Designing a minibinder against a VRR-NUC domain protein

The target is a VRR-NUC domain-containing protein from Gammaproteobacteria, possibly just one domain of the full protein.

Target sequence: MHCVATEHAEQVALMRWAAAAVKRHPDLALLFAIPNGGQRHKLVAAKLRAEGVRPGVPDLFLPAPRGPHHGLFVEMKRTVGGAVSSVQKVWHRELAARGYHVVVCRGWEQAQAAILEYLCMTGVA

The site spans a stretch of loop and helix from Gly37 to Gly56, rich in arginine and lysine, and a helix from Ser86 to Glu94. The binder is an 84-residue helical miniprotein that meets it mainly through helix 3, with some help from helix 1.

Starting binder: GGGLTEEERRREEARLRREADRLKQEADAAVEREDIRALRRLIAELRRLRRRAARHPGLAADIEWAEMKYEFVVAVLEERARQQ

Folding the sequences together gives this model.
Amino acid sequence: MHCVATEHAEQVALMRWAAAAVKRHPDLALLFAIPNGGQRHKLVAAKLRAEGVRPGVPDLFLPAPRGPHHGLFVEMKRTVGGAVSSVQKVWHRELAARGYHVVVCRGWEQAQAAILEYLCMTGVA
Amino acid sequence: GGGLTEEERRREEARLRREADRLKQEADAAVEREDIRALRRLIAELRRLRRRAARHPGLAADIEWAEMKYEFVVAVLEERARQQ
């Protein structure tokens, strides 16, 4: 039986890789998940809003500057399905306009490749 | 009885959820065409619907979360309009 892993499972796999790769790429220690309400219980919406959680914000942030970018945001999606919502697109555009690199990755292996590519970026800021 | 039966509550919630889904679909379209006026109207409609959904706390929370999403978009679009 062939099943497509959930977005959560893909993100867990990515974070396991990142933890294992810190020795080779020390800035991966800074990669973290952003609370964005994706798995929030419905009855806690007011609490999350009061704490500053914002719907539509990308899933992961790497606050390590590379090349012309101040950091990398990663939007995780399943390998099949999972659309980028209209509000997510607005977040992506606003973050890119402010000097962050933003990637949408379908599956943890695509995200791994994008993060490694980002970590190797060079150039004039 | 005096209040809604469990079956009546479920039917009411289903009706209100269908209304919320229609408003969210319209709002997503308004985001795509960057229509600030439509978004403001739709946020107000979602807010009124949330109040009508007070007996259904899960649905009310979902609607509130949607309002937050579209309020963010309006703020972005209004700032860009001021800069033009």

All structures and binding outcomes here are computed rather than measured. Each mutant is made from the best design so far, called the baseline, and compared with it. Edits always refer to the binder.

Is E64I, in helix 3, a good idea or a bad idea for binding?

Result: Neither, really; predicted binding holds steady. The binder's Glu64 forms a salt bridge with target Arg49, whereas isoleucine only grazes that arginine. The bridge therefore seems dispensable here. The starting design remains the baseline.

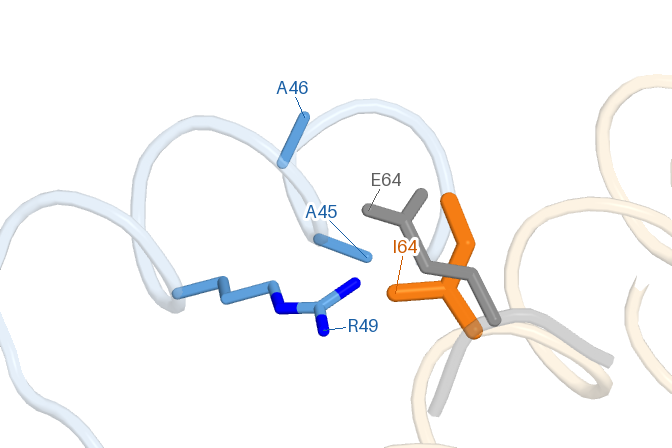
E64I beside target Ala45, Ala46 and Arg49, with the old side chain gray, the new one orange and target residues blue. Only one of the repeated predictions is pictured each time, with dashes for its possible hydrogen bonds; a bond that most other predictions lack is treated as absent in the text.

Is D62E, also in helix 3, a gain or a loss?

Result: Seemingly neither; the prediction is a wash. The binder's Asp62 lies against target Lys42 and forms a salt bridge with it. The longer glutamate keeps the contact but loses the bridge, while binder Val73 picks up target Val90. The edit is not kept.

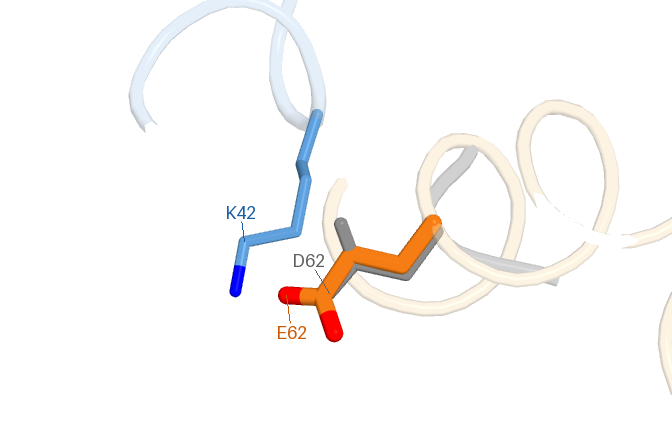
D62E with target Lys42.

Is the A61G mutant predicted to bind more strongly?

Result: Yes, it appears to. In helix 3, the binder's Ala61 rests against target Lys42, while glycine only brushes Lys42 and Ala45. Less side-chain contact does not obviously explain a gain, but removing the methyl group may let the helix settle closer to the target. A61G enters the baseline.

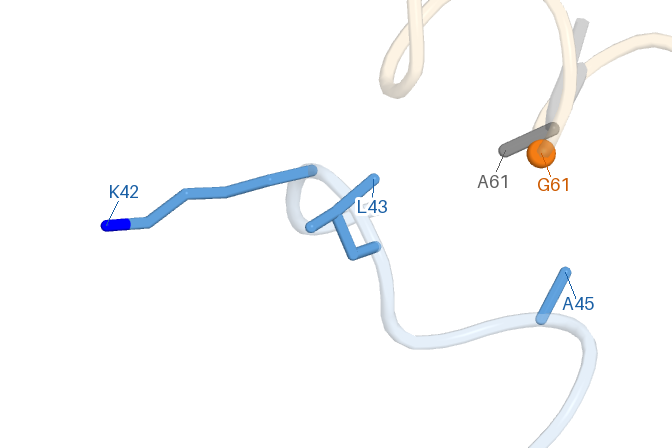
A61G with target Lys42, Leu43 and Ala45.

What about D62N with V73F, both in helix 3: good idea or bad?

Result: Bad, by the prediction; binding drops. In the baseline, binder Asp62 now pairs with target Arg40, and binder Val73 sits against target Val87. The mutant cannot be placed reliably on the target. Losing the charge or crowding Val87 with a ring could each be responsible, and neither edit is kept.

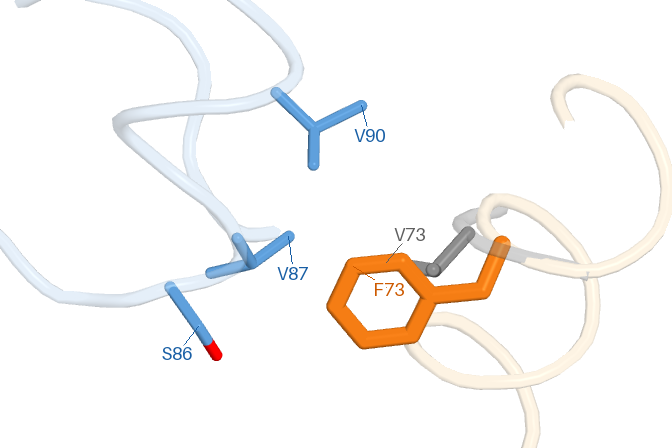
V73F with target Ser86, Val87 and Val90.

Does D28N, in helix 1, count as a gain or a loss?

Result: Seemingly neither, with predicted binding about the same. Aspartate and asparagine both make only glancing contact with target Ser86. They are similar in shape, so the charge appears to matter little here. The baseline keeps Asp28.

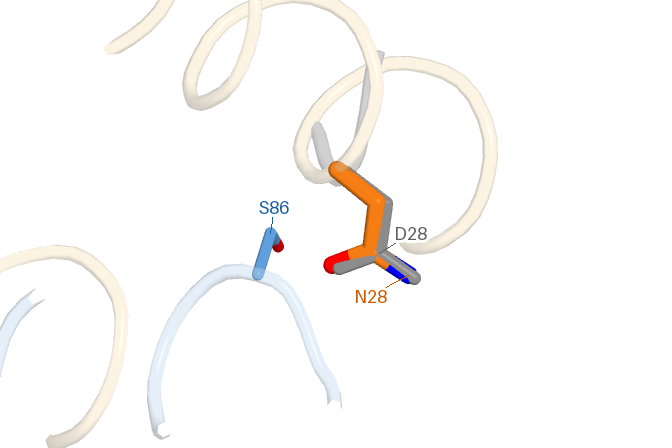
D28N with target Ser86.

Is the helix 3 mutant carrying P57V and V73S predicted to bind more strongly?

Result: No, it appears to bind far more weakly. The binder's Pro57 lightly touches target Lys42 and Leu43, and its Val73 meets target Val87. After the edits, no dependable binding arrangement emerges. Serine gives up a nonpolar contact, and replacing proline may alter the start of the helix, but the effects cannot be separated. Both edits are dropped.

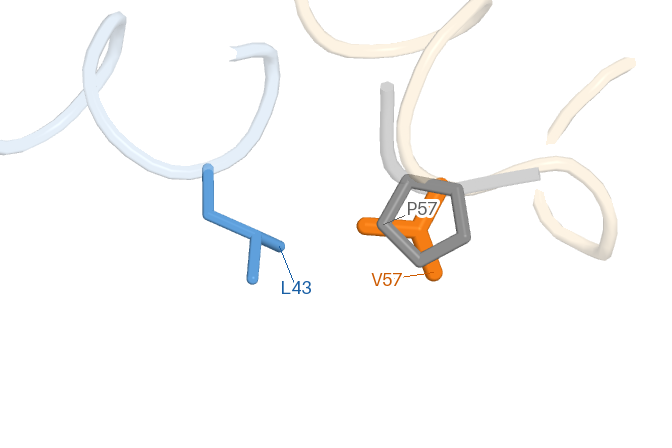
P57V with target Leu43.

Is G61S a good idea or a bad one?

Result: Neither; computed binding holds steady. Where glycine skims target Lys42 and Ala45, serine makes a hydrogen bond to the backbone of Ala45. That bond may just offset the cost of adding a side chain in a close approach. Gly61 stays.

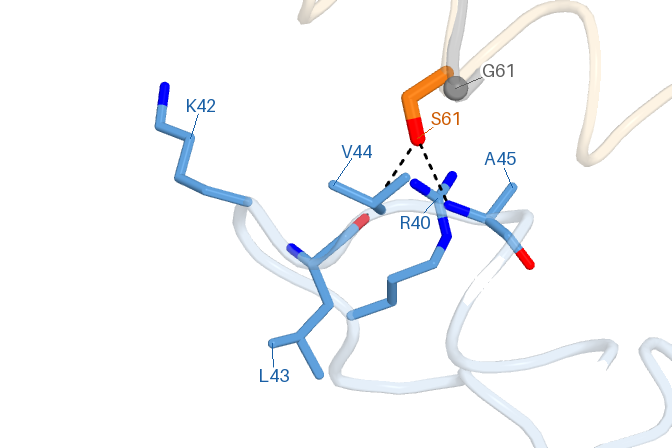
G61S with target Arg40, Lys42 and Ala45.

Is G61M together with E64V a gain or a loss?

Result: Seemingly a loss in predicted binding. Methionine lies against target Ala45 and Ala46, the surface that binder Glu64 covers in the baseline. Valine at 64 touches target Arg49 but cannot keep glutamate's salt bridge. The methionine may hold the helix away from the target, although the valine could also be at fault. Neither is carried forward.

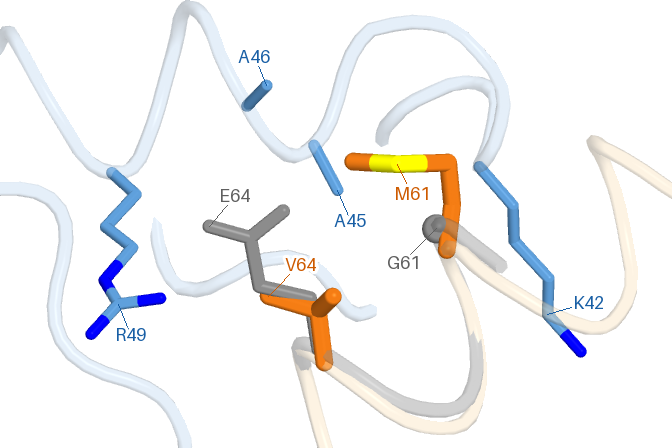
G61M and E64V with target Lys42, Ala45, Ala46 and Arg49.

Are K69I and F72G, both in helix 3, predicted to strengthen binding?

Result: No, the mutant appears comparable. Isoleucine meets target Pro55 and Val87, as lysine does. Removing the binder's Phe72 ring gives up packing against target Val90 and Trp91, leaving faint contact with Arg54 and Trp91. Among other shifts, binder Val31 reaches target Val87 and binder Trp65 leaves target Ala45. One edit may be compensating for the other, so the ring is not shown to be expendable. The baseline stands.

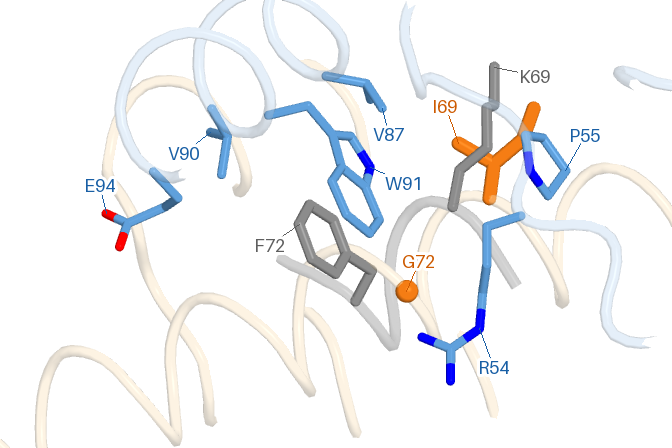
K69I and F72G with target Arg54, Pro55, Val87, Val90 and Trp91.

Is K69S alone a good idea or a bad idea?

Result: A good idea, as modelled; affinity rises. Serine keeps lysine's contacts with target Pro55 and Val87, and binder Asp28 comes to rest against target Ser86. A long, positively charged side chain may be a poor match for this spot on a largely basic surface. K69S joins A61G in the baseline.

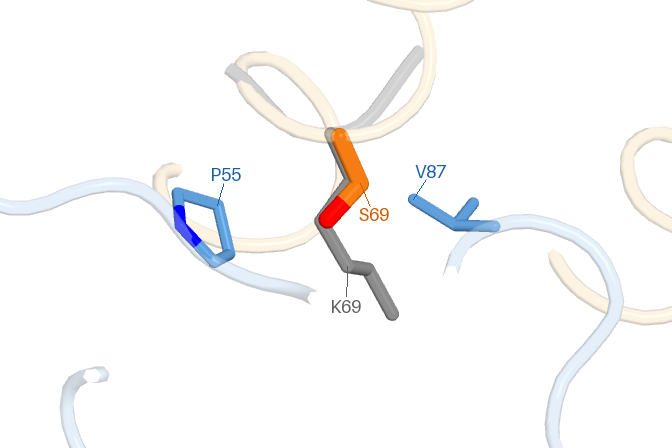
K69S with target Pro55 and Val87.

Does pairing S69Q with V73L bring a gain or a loss?

Result: Seemingly a large loss in predicted binding. Glutamine still meets target Pro55 and Val87, and leucine, like valine, meets target Val87 and Val90. However, binder Asp28 and Val31 lose their hold on target Ser86, and binder Arg50 comes near the like-charged target Arg49. The larger side chains may shift the binder enough to lift helix 1 away, though neither can be singled out. Both are discarded.

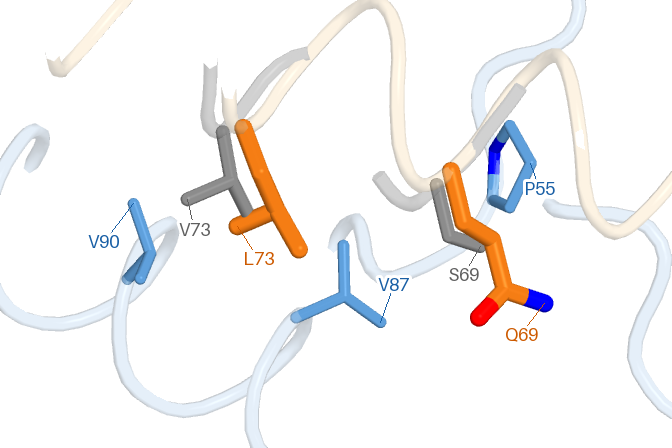
S69Q and V73L with target Pro55, Val87 and Val90.

Is the S69F mutant predicted to bind more strongly?

Result: No, it appears to bind much more weakly. Serine fits against target Pro55 and Val87, but with phenylalanine the binder has no convincing position on the target. Although those neighbors are nonpolar, the space beside them probably cannot take a rigid ring. Ser69 is retained.

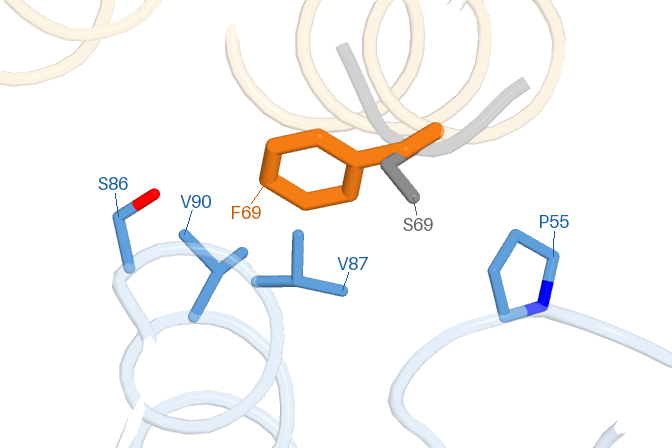
S69F with target Pro55, Ser86, Val87 and Val90.

Is R80L, toward the end of helix 3, a good idea or a bad one?

Result: A bad one, going by the prediction; binding drops. The binder's Arg80 just reaches target Glu94, while leucine makes no lasting contact with the target. So light a contact explains little, though attraction between the opposite charges may count even at a distance. Arg80 stays.

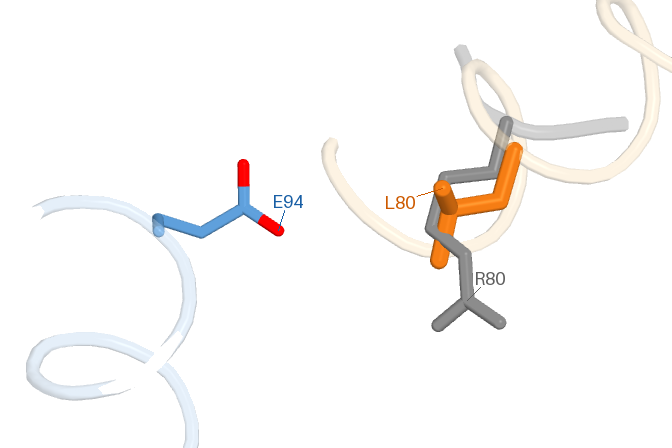
R80L with target Glu94.

On the baseline carrying A61G and K69S, is E64I a gain or a loss?

Result: Seemingly a gain in predicted binding. Glu64 touches target Ala45 and forms a salt bridge with target Arg49, whereas isoleucine settles against Ala45 and Lys42. The start of helix 3 also engages: binder Pro57 meets target His41 and makes a backbone hydrogen bond with Lys42, and binder Ala60 leans on Lys42. Binder Asp28 loses its packing against target Ser86. The same edit makes no real difference in the starting design, so the intervening changes presumably let isoleucine use this surface. E64I is carried forward.

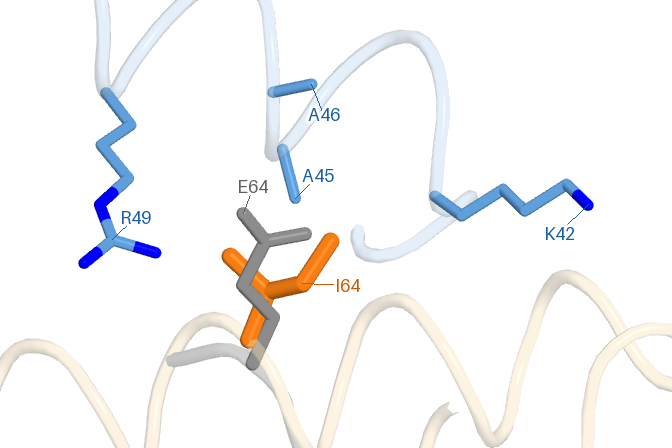
E64I with target Lys42, Ala45, Ala46 and Arg49.

Is the mutant combining W65F and S69E, in the middle of helix 3, predicted to bind more strongly?

Result: Yes, it appears to. Phenylalanine keeps tryptophan's contacts with target Gly37, Arg40, Ala45, Leu48 and Pro55, giving up only Val53. Glutamate reaches target Pro55 as well as Val87, which is all that serine touches in this baseline. Binder Glu67 also gains a salt bridge with target Arg49. A smaller ring may seat better, and a flexible acidic side chain may suit the basic surroundings, but the credit belongs to the pair. Both enter the baseline.

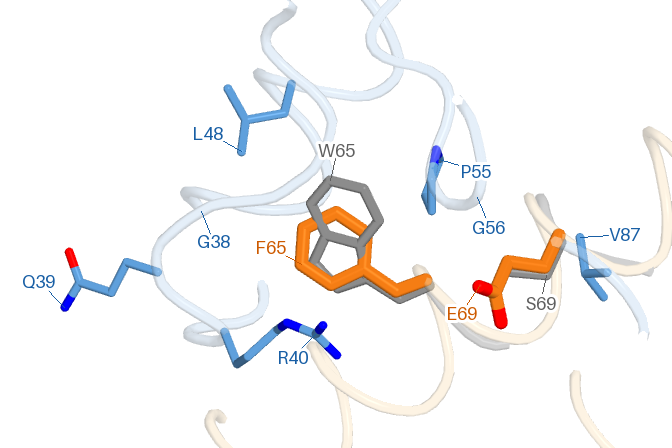
W65F and S69E with target Arg40, Leu48, Pro55 and Val87.

Is Y70K, in helix 3, a good idea or a bad idea?

Result: A bad idea in the model; binding drops sharply. Lysine touches target Val87, as tyrosine does, but binder Pro57 and Ala60 lose their contacts with the target's His41 and Lys42 region. New contacts from binder Asp62 to target Lys42 and binder Glu32 to target Ser86 evidently do not compensate. The ring may help set the binder's angle, and the added positive charge may be unwelcome. Tyr70 stays.

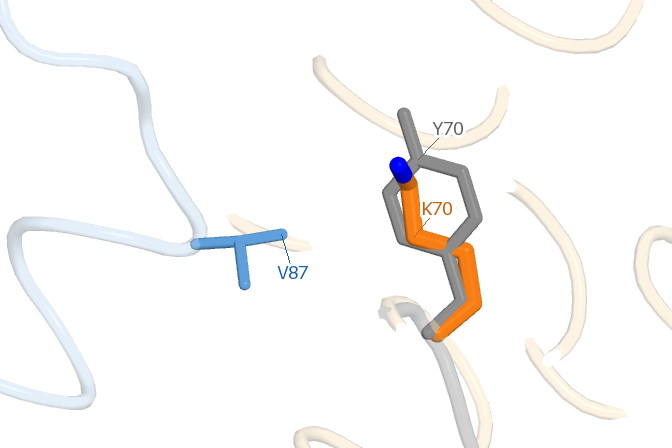
Y70K with target Val87.

Is D28Y with E32D, both in helix 1, a gain or a loss?

Result: Seemingly a loss in predicted binding. Tyrosine rests on target Ser86 but loses aspartate's hydrogen bond to it. Shortening binder Glu32 breaks its salt bridge with target Lys89, leaving only a light touch on Ser86. Elsewhere, binder Arg80 pairs with target Glu94, while binder Val73 loses target Val90. The lost polar contacts plausibly explain the decline, though either edit could dominate. Neither is kept.

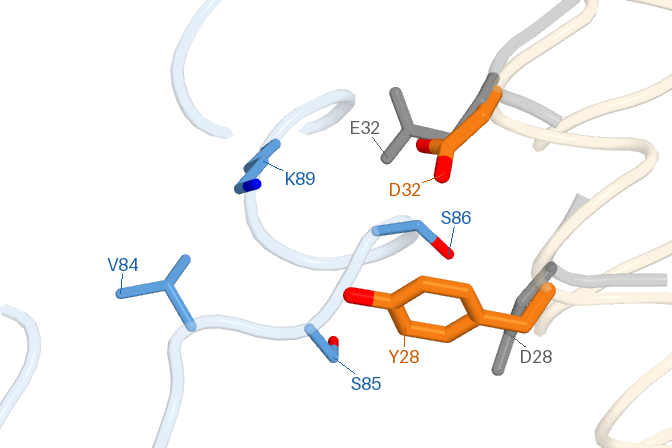
D28Y and E32D with target Ser86 and Lys89.

The best design overall is the baseline reached with W65F and S69E. It differs from the start by A61G, E64I, W65F and K69E, has a confidently modelled interface, and is predicted to bind far better.

Final binder: GGGLTEEERRREEARLRREADRLKQEADAAVEREDIRALRRLIAELRRLRRRAARHPGLAGDIIFAEMEYEFVVAVLEERARQQ

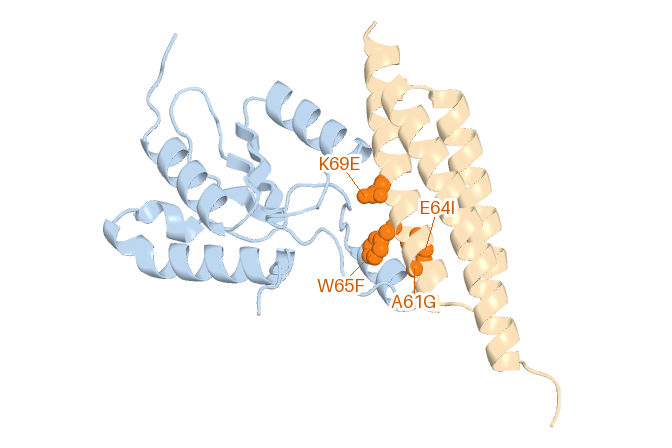
The final complex, with the target pale blue, the binder pale orange and side chains that differ from the start as orange spheres.

The predictions favor a binder whose helix 3 lies close along the site. Near target Lys42 and Ala45, that means glycine or serine at binder position 61 and, in the improved background, isoleucine at 64, alongside Pro57 and its backbone hydrogen bond. An aromatic ring at 65 fills the patch around target Leu48 and Pro55, with Met68 beside it. Position 69 does well with serine, or with glutamate when paired with Phe65.

Along the target's Val87, Val90 and Trp91, the favored design keeps Tyr70, Phe72, Val73 and Val76. Every mutant that replaces Val73 is predicted to bind worse, although each carries a second edit. Around these nonpolar contacts, binder Asp62, Glu67 and Glu32 pair with target Arg40, Arg49 and Lys89, and binder Asp28 hydrogen bonds to target Ser86.

The clearest things to avoid, as predicted, are phenylalanine at 69, lysine at 70 and leucine in place of Arg80. Bulk at 61 and the combined changes at 28 and 32 also look unfavorable, with less certainty about which edit is responsible. Close fit appears to matter more than any one salt bridge, and a neutral edit can be worth trying again once its neighbors have changed.